Researcher: The target is the biotin carboxyl carrier protein of acetyl-CoA carboxylase from Eubacteriales, possibly just one domain of it, and the binder is a 90-residue minibinder.

Target sequence: MQIEEIIKLIETVSKNNVDSLNYATDSEKIVIKKNKTKLVAGEVQAVPVTQSVSFEASNTEEAVTAKGHTITSPLVGTFYSSPSPDAPSFVNVGDRVKKGQVIGIIEAMKLMNELESDFDGVIKEILVKDETVVEFGQPLFILE

Starting binder: SIRAIAAEIVRLANRYMKVKGIDYRFDLAKVRSPEDMVRMYERLVEIVDANERPDDESANRLEARRLMREAMWAGYRYRRAVKAAEAANQ

Folding the sequences together gives this model.
């Protein structure tokens, strides 16, 4: 990879809000990352509001053990929770689902695509609202 | 029934064409199979996408969008009905 191509990649990463680029071959390894430590420090410094809420210790605790499965969107599109505008949702929090069970719809390019669960489990959390635009890879459901 | 949903889709598509002033009409008699419906629906989407304009301020814009939304949901109901009929025949 030529030095000018590397410079273009760095510039593209900087301009497009990409957090990292990782490129590796047998003869080259190029990793471009935004300075995560400075960004975090700047954010903390720039916003001294961390008040007192009862607060961040609880968050730290939860971050330690994520044992469930996450269902992500396979498409960019609009999420629908029900099989029609007037029907009840496919699933609710607490429902047991099986692998292959339809749990939502992603509409893309005017086609309604069924979203199936990738896992057996119980719906722990629904991270998306009805009629909301979703991105490829966006987390939609957490199963346990 | 599957035939009734196909008729609904054709009716919605043709109303869309009328509202948008597009000189094209779908014929239910040519939609005899699920594969025919796939081709018809793909053609509908193609025409709709070619005729949507960001600067369309006509009074018909909202009605055309409503008709296409109804056709999308009817298309989904059609595919579910076909899937259910195929499962019943297994």
């Amino acid at each position: 990879m030529q030095i000018e191509e590397i410079i273009k990649l760095i510039e593209t990463v900087s301009k497009n809000n990409v957090d990292s680029l990782n490129y590796a071959t047998d003869s080259e390894k190029i990793v471009i990352k935004k300075n995560k430590t400075k960004l975090v420090a700047g954010e903390v410094q720039a916003v001294p509001v961390t008040q007192s809420v009862s607060f961040e210790a609880s968050n730290t605790e939860e971050a330690v053990t994520a044992k469930g499965h996450t269902i992500t969107s396979p498409l960019v599109g609009t999420f629908y929770s029900s099989p029609s505008p007037d029907a009840p949702s496919f699933v609710n929090v607490g429902d047991r689902v099986k692998k292959g069970q339809v749990i939502g719809i992603i509409e893309a390019m005017k086609l309604m695509n069924e979203l199936e669960s990738d896992f057996d489990g119980v719906i722990k959390e629904i991270l998306v609202k009805d009629e909301t635009v979703v991105e490829f890879g966006q987390p939609l459901f957490i199963l346990e | 029934s599957i035939r009734a949903i196909a008729a609904e889709i054709v009716r919605l598509a043709n109303r869309y064409m009328k509202v948008k002033g597009i000189d094209y009409r779908f014929d239910l008699a040519k939609v005899r199979s699920p594969e025919d419906m796939v081709r018809m629906y793909e053609r509908l989407v193609e025409i709709v996408d070619a005729n949507e304009r960001p600067d369309d301020e006509s009074a018909n814009r909202l009605e055309a969008r409503r008709l296409m939304r109804e056709a999308m949901w009817a298309g989904y109901r059609y595919r579910r009905a076909v899937k259910a009929a195929e499962a019943a025949n297994q």

What does the site look like?

Modeller: The target offers Y80, I105, E107, L111, M112 and E114 on strands, and S82, P83, S84, P85, F90, M109 and K110 in loops. The binder faces it with its second and third helices. All structures and binding effects here come from computation rather than measurement. Each candidate is built on the best design so far, the incumbent, and replaces it only by improving on it.

Researcher: Take the binder substitution R79F. The arginine, on helix 3, hydrogen-bonds to the backbone of target M112.

Modeller: Predicted affinity falls sharply. Phenylalanine finds no steady contact, the binder shifts, and its V48 and E52 lose hold of target K110. The ring cannot donate that hydrogen bond, which probably helps set the binder's position.

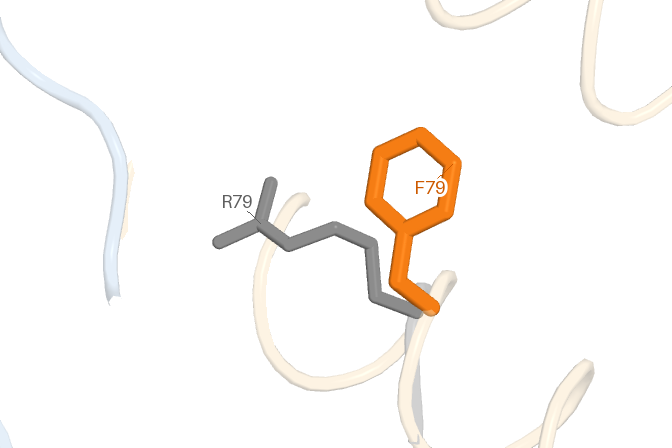
R79F, with no target residue near enough to draw; close-ups show the old side chain in gray, the new one in orange and target residues in blue. Here and below, any dashes link polar atoms that lie close in one sampled model; the discussion ignores those that don't recur across predictions.

Researcher: On helix 2, Y41 hydrogen-bonds to the backbone of target K110 and rests against L111. What about Y41E?

Modeller: It is predicted to be very harmful, and the candidate has no reliable placement on the target. Glutamate probably fails twice, being unable to donate to a backbone carbonyl and a poor neighbour for leucine.

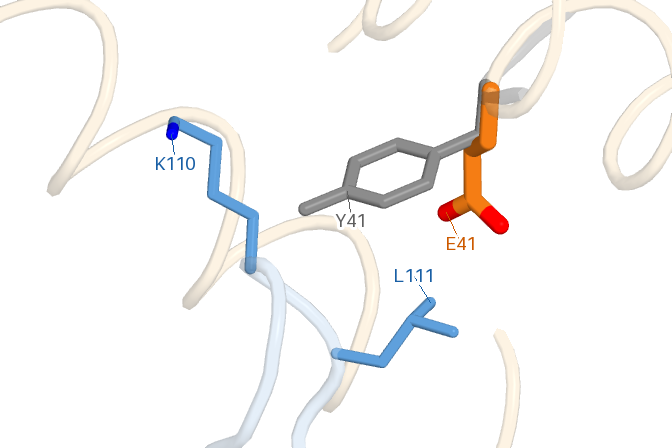
Y41E with target K110 and L111.

Researcher: E57D shortens a loop residue that has no lasting contact with the target.

Modeller: That is predicted to be harmless, with no gain either. Aspartate also stays clear of the target and keeps the same charge, so the interface likely sees little difference.

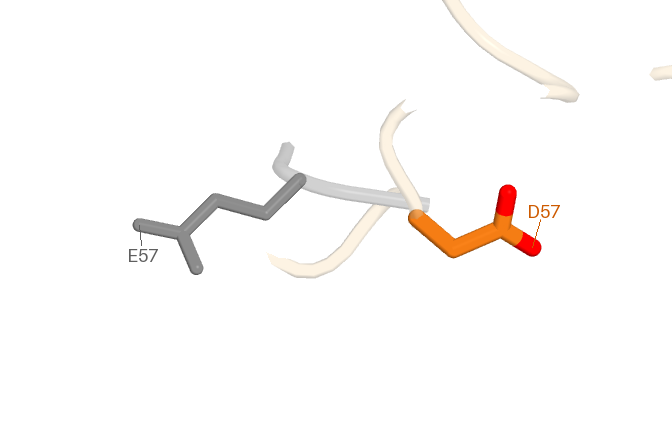
E57D, with no target residue close enough to show.

Researcher: M68, on helix 3, lies against target K110. How does M68L fare?

Modeller: Predicted affinity drops. Leucine still touches K110, so the contacts alone do not explain it. Methionine's flexible, unbranched chain may fit along the lysine better.

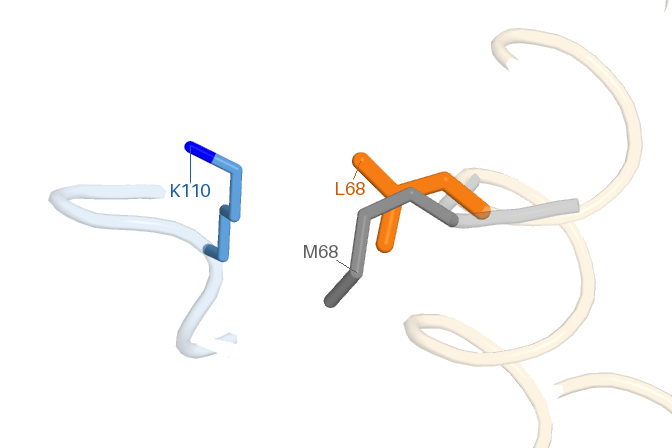
M68L beside target K110.

Researcher: The binder's R80, also on helix 3, only grazes target P83 and E114. What does R80F do?

Modeller: The predicted harm is large. Phenylalanine makes no steady contact, though there was little direct contact to lose. Perhaps a positive charge near the acidic E114 matters even without close pairing.

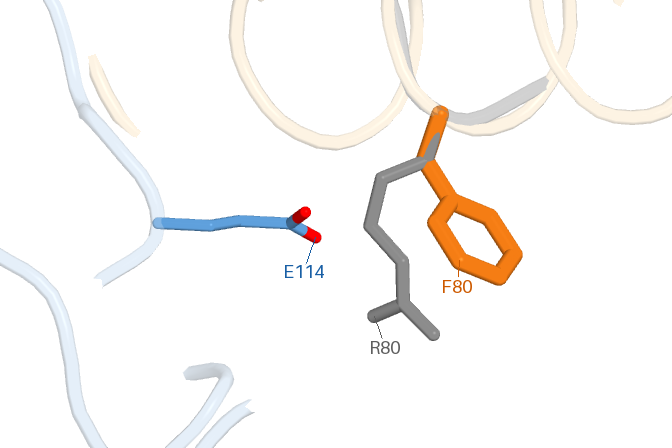
R80F near target E114.

Researcher: And R80K, replacing that same lightly touching arginine?

Modeller: Predicted affinity holds level, so arginine stays. The lysine forms a salt bridge with target E114, and the binder shifts. Beside the phenylalanine result, this suggests that the position wants a positive charge and that either basic residue can supply it.

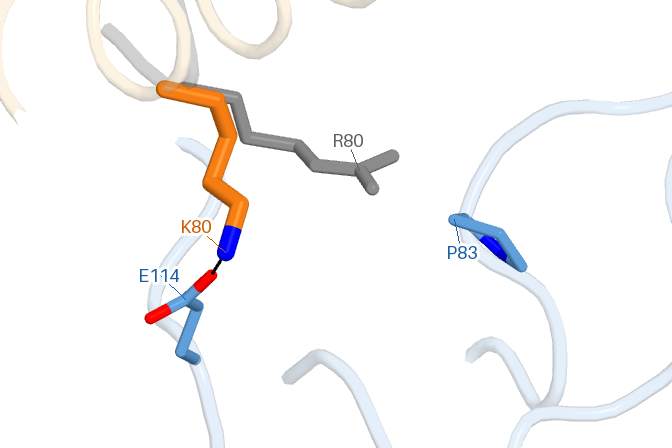
R80K with target P83 and E114.

Researcher: Y76, on helix 3, packs against target P83, I105, M112 and E114, and hydrogen-bonds to E114. What happens with Y76D?

Modeller: A steep fall in affinity is predicted, and the binding geometry becomes uncertain. Aspartate is probably too small to cover that largely nonpolar patch, and it would bring a negative charge toward E114.

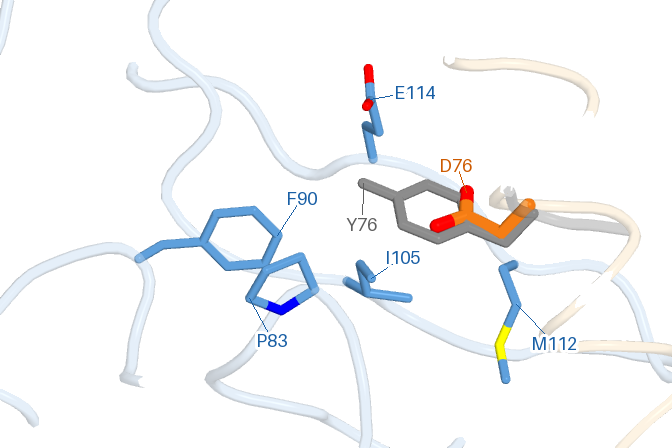
Y76D with target P83, F90, I105, M112 and E114.

Researcher: Y76F keeps the ring that covers that patch and removes the hydroxyl.

Modeller: This too is predicted to be very harmful. Phenylalanine packs against the same target residues but loses the hydrogen bond to E114, and a new salt bridge from binder R80 to E114 does not make up for it. Since only the hydroxyl is removed, its bond is likely a key part of the interface.

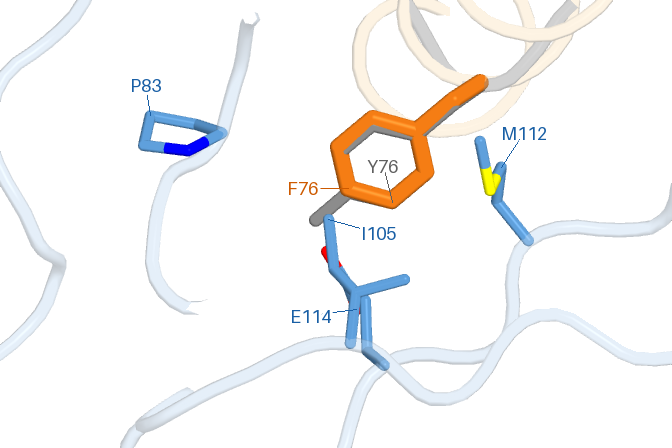
Y76F with target P83, I105, M112 and E114.

Researcher: Its neighbour G75 has no steady contact with the target. What about G75Y?

Modeller: Predicted affinity rises, and this candidate becomes the incumbent. The tyrosine packs against target L111, plausibly burying nonpolar surface that glycine could not reach. Replacing glycine may also steady the helix.

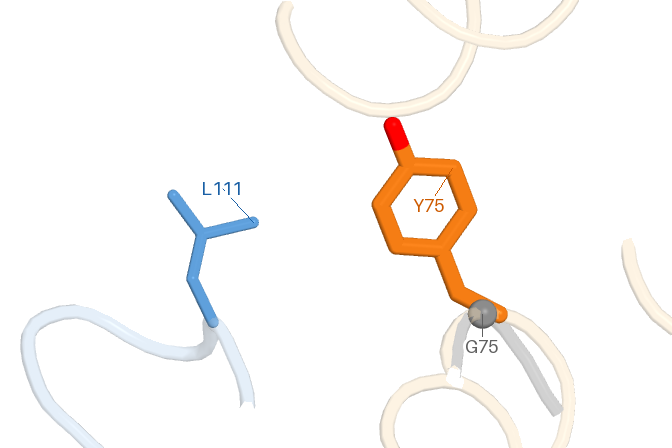
G75Y beside target L111.

Researcher: Back on helix 2, V45 sits against target K110. How does V45L compare with the new incumbent?

Modeller: It is predicted to be harmful. Leucine still meets K110, but binder D49 loses its salt bridge to that lysine, and Y75 comes away from target L111. The longer side chain seems to crowd a close fit and disturb its neighbours.

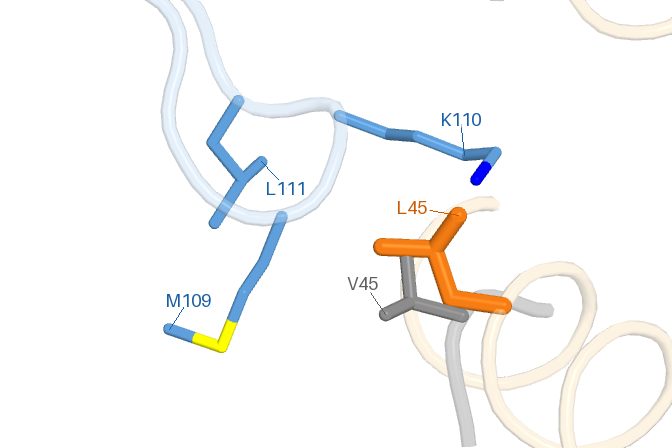
V45L with target M109, K110 and L111.

Researcher: Y75A swaps the tyrosine resting on target L111 for a small residue that favors helices.

Modeller: Affinity is predicted to fall, so tyrosine stays. Alanine makes no lasting contact with the target. That suggests the tyrosine's advantage comes at least partly from reaching L111, beyond any benefit to the helix.

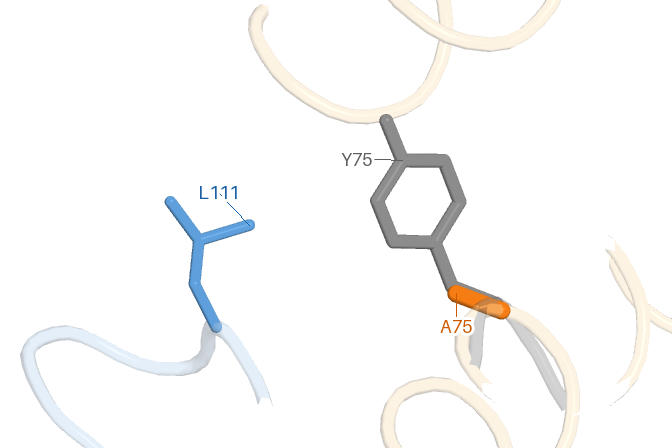
Y75A beside target L111.

Researcher: R69, on helix 3, makes a salt bridge with target E131. What comes of R69M?

Modeller: The substitution is predicted to be helpful, and it joins G75Y in the incumbent. The salt bridge is gone and methionine only brushes target Y80, so the contacts do not account for the gain. Possibly the bridge was worth little, as charge pairs exposed to water often are.

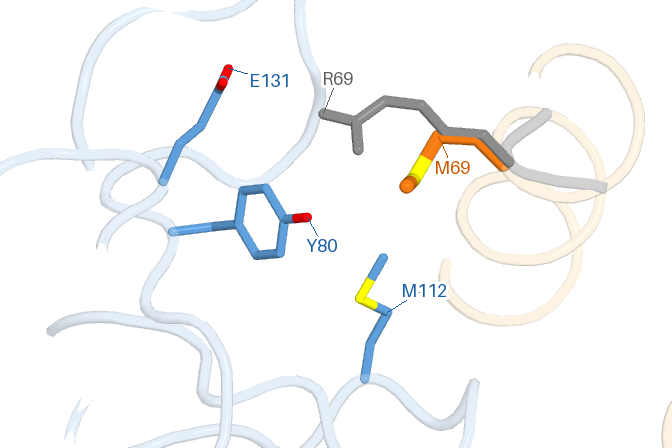
R69M with target Y80, M112 and E131.

Researcher: The binder's loop residue E52 forms a salt bridge with target K110. What about E52M?

Modeller: Predicted affinity is essentially unchanged. Methionine makes only glancing contact with K110. The lost bridge may be dispensable because binder D49 already offers the lysine a negative charge.

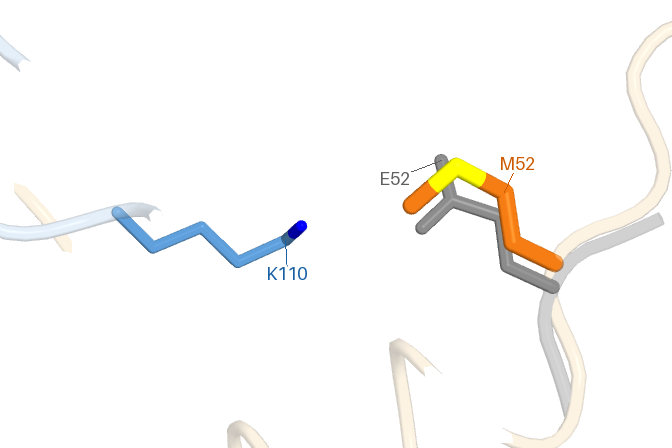
E52M near target K110.

Researcher: E52L replaces the same bridging glutamate with a branched nonpolar residue.

Modeller: It is predicted to be harmless. Leucine has no steady target contact at all, which strengthens the inference that this position contributes little.

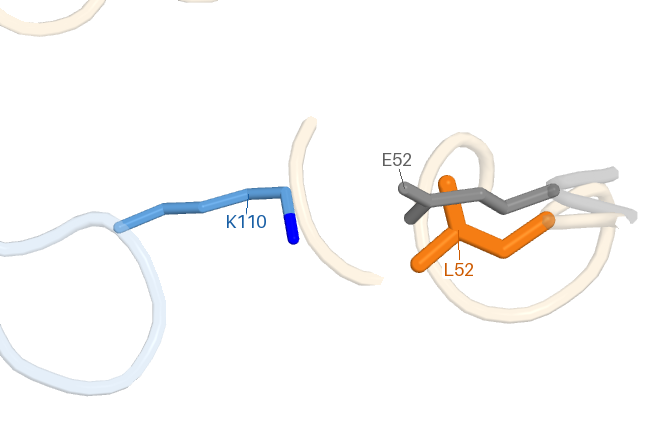
E52L near target K110.

Researcher: And E52D, which keeps the charge that pairs with target K110, on a shorter side chain?

Modeller: Again, predicted affinity hardly moves, and glutamate is retained. Aspartate makes no stable contact, presumably falling short of the lysine. All three replacements give up the bridge at no evident cost.

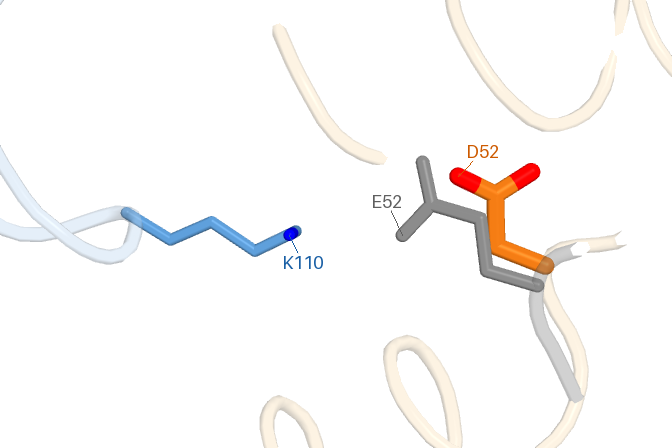
E52D near target K110.

Researcher: W73, on helix 3, lies across target Y80, P83, S84, P85, I105 and M112. What does W73I do?

Modeller: Predicted affinity plunges, and no dependable binding arrangement emerges. Isoleucine is nonpolar, but it probably cannot span the prolines and strand residues as tryptophan's broad, flat rings do. Its branching next to the backbone also suits helices less well.

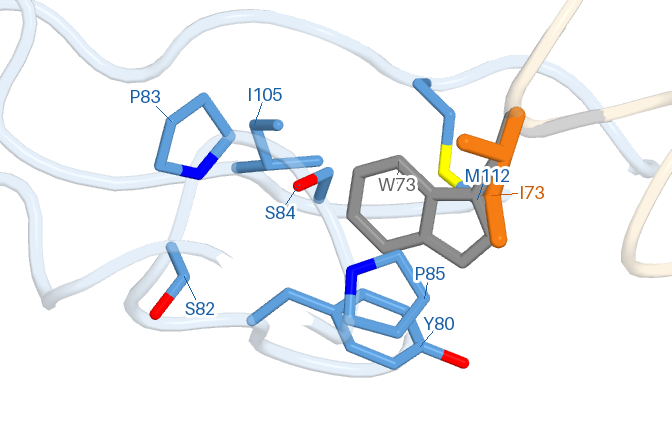
W73I with target Y80, S82, P83, S84, P85, I105 and M112.

Researcher: W73L puts leucine, a good helix former, over that same patch in place of tryptophan.

Modeller: Severe harm is predicted here as well, and the binder's placement is again in doubt. Helix preference is therefore an unlikely explanation. Both results point to a need for tryptophan's size and shape.

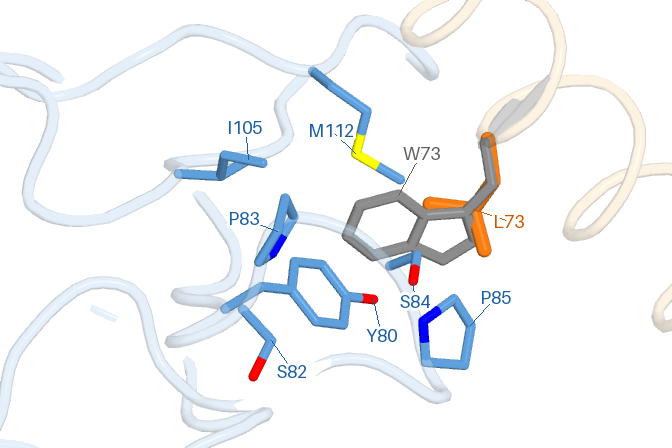
W73L with target Y80, S82, P83, S84, P85, I105 and M112.

Researcher: M68F places an aromatic ring where methionine lies against target K110.

Modeller: It is predicted to be harmful. Phenylalanine keeps the contact, as leucine did, so the cause is not evident. Both results fit the idea that a slender, flexible chain suits this spot best.

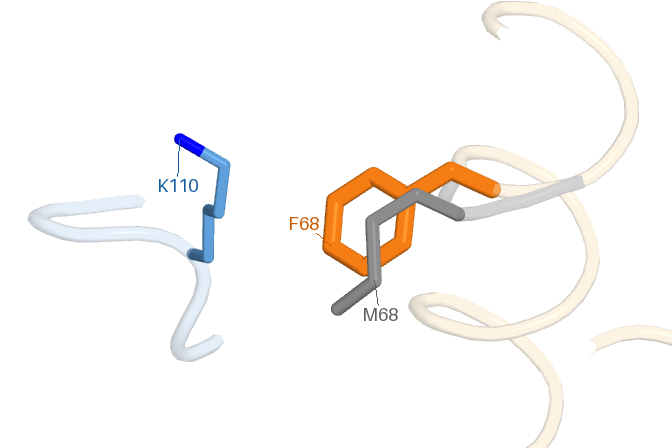
M68F beside target K110.

Researcher: V48, on helix 2, also packs against target K110. How does V48I fare?

Modeller: No real change in affinity is predicted, so valine stays. Isoleucine keeps the contact, and binder R80 gains a salt bridge with target E114 without net benefit. There seems to be room here for an extra carbon, but no reward for it.

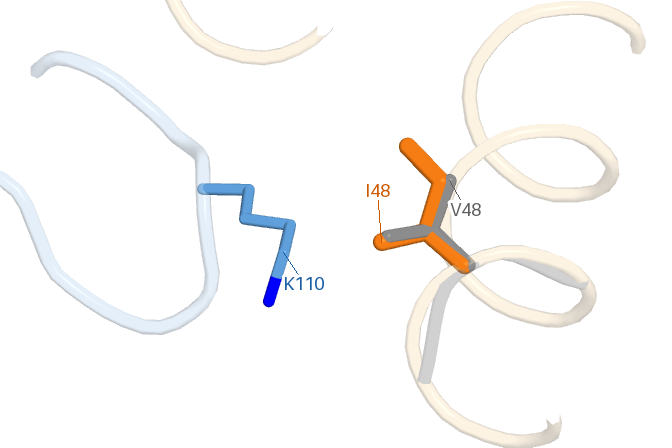
V48I beside target K110.

Researcher: Which design comes out best overall?

Modeller: The one carrying G75Y and R69M. Its predicted affinity is far above that of the starting binder, and its interface is modelled with confidence.

Final binder: SIRAIAAEIVRLANRYMKVKGIDYRFDLAKVRSPEDMVRMYERLVEIVDANERPDDESANRLEARRLMMEAMWAYYRYRRAVKAAEAANQ

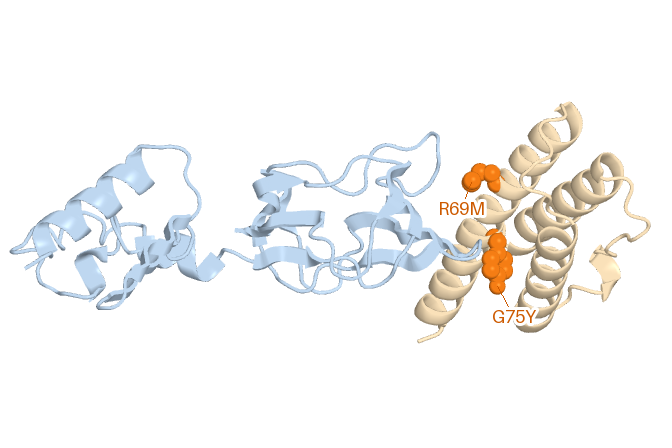
The final complex, with the target in pale blue, the binder in pale orange and the side chains changed from the start as orange spheres.

Researcher: So what does this target want from a binder?

Modeller: The predictions favor large aromatic residues over its nonpolar surface, together with well-placed hydrogen bonds. Binder W73 covers the patch around target P83, P85 and I105. Binder Y76 needs its hydroxyl for target E114 as well as its ring, and Y75 adds packing on target L111. Binder Y41 and R79 bond to the target backbone at K110 and M112, and the single replacement tried for each is predicted to be very costly.

Around target K110, they favor a close nonpolar fit, with valine at binder position 45, valine or isoleucine at 48 and methionine at 68. Binder M72 and D49 also contact that lysine, but neither is varied. Elsewhere on the binder, methionine is preferred to arginine at 69, position 80 does best with a positive charge, and loop positions 52 and 57 tolerate the changes tried.

The predictions argue against shrinking the binder's aromatics, putting acids at 41 or 76, placing phenylalanine at 76, 79 or 80, and using leucine at 45 or either leucine or phenylalanine at 68. They also warn against valuing a salt bridge for its own sake, since those from binder positions 52 and 69 can go without any predicted loss of affinity.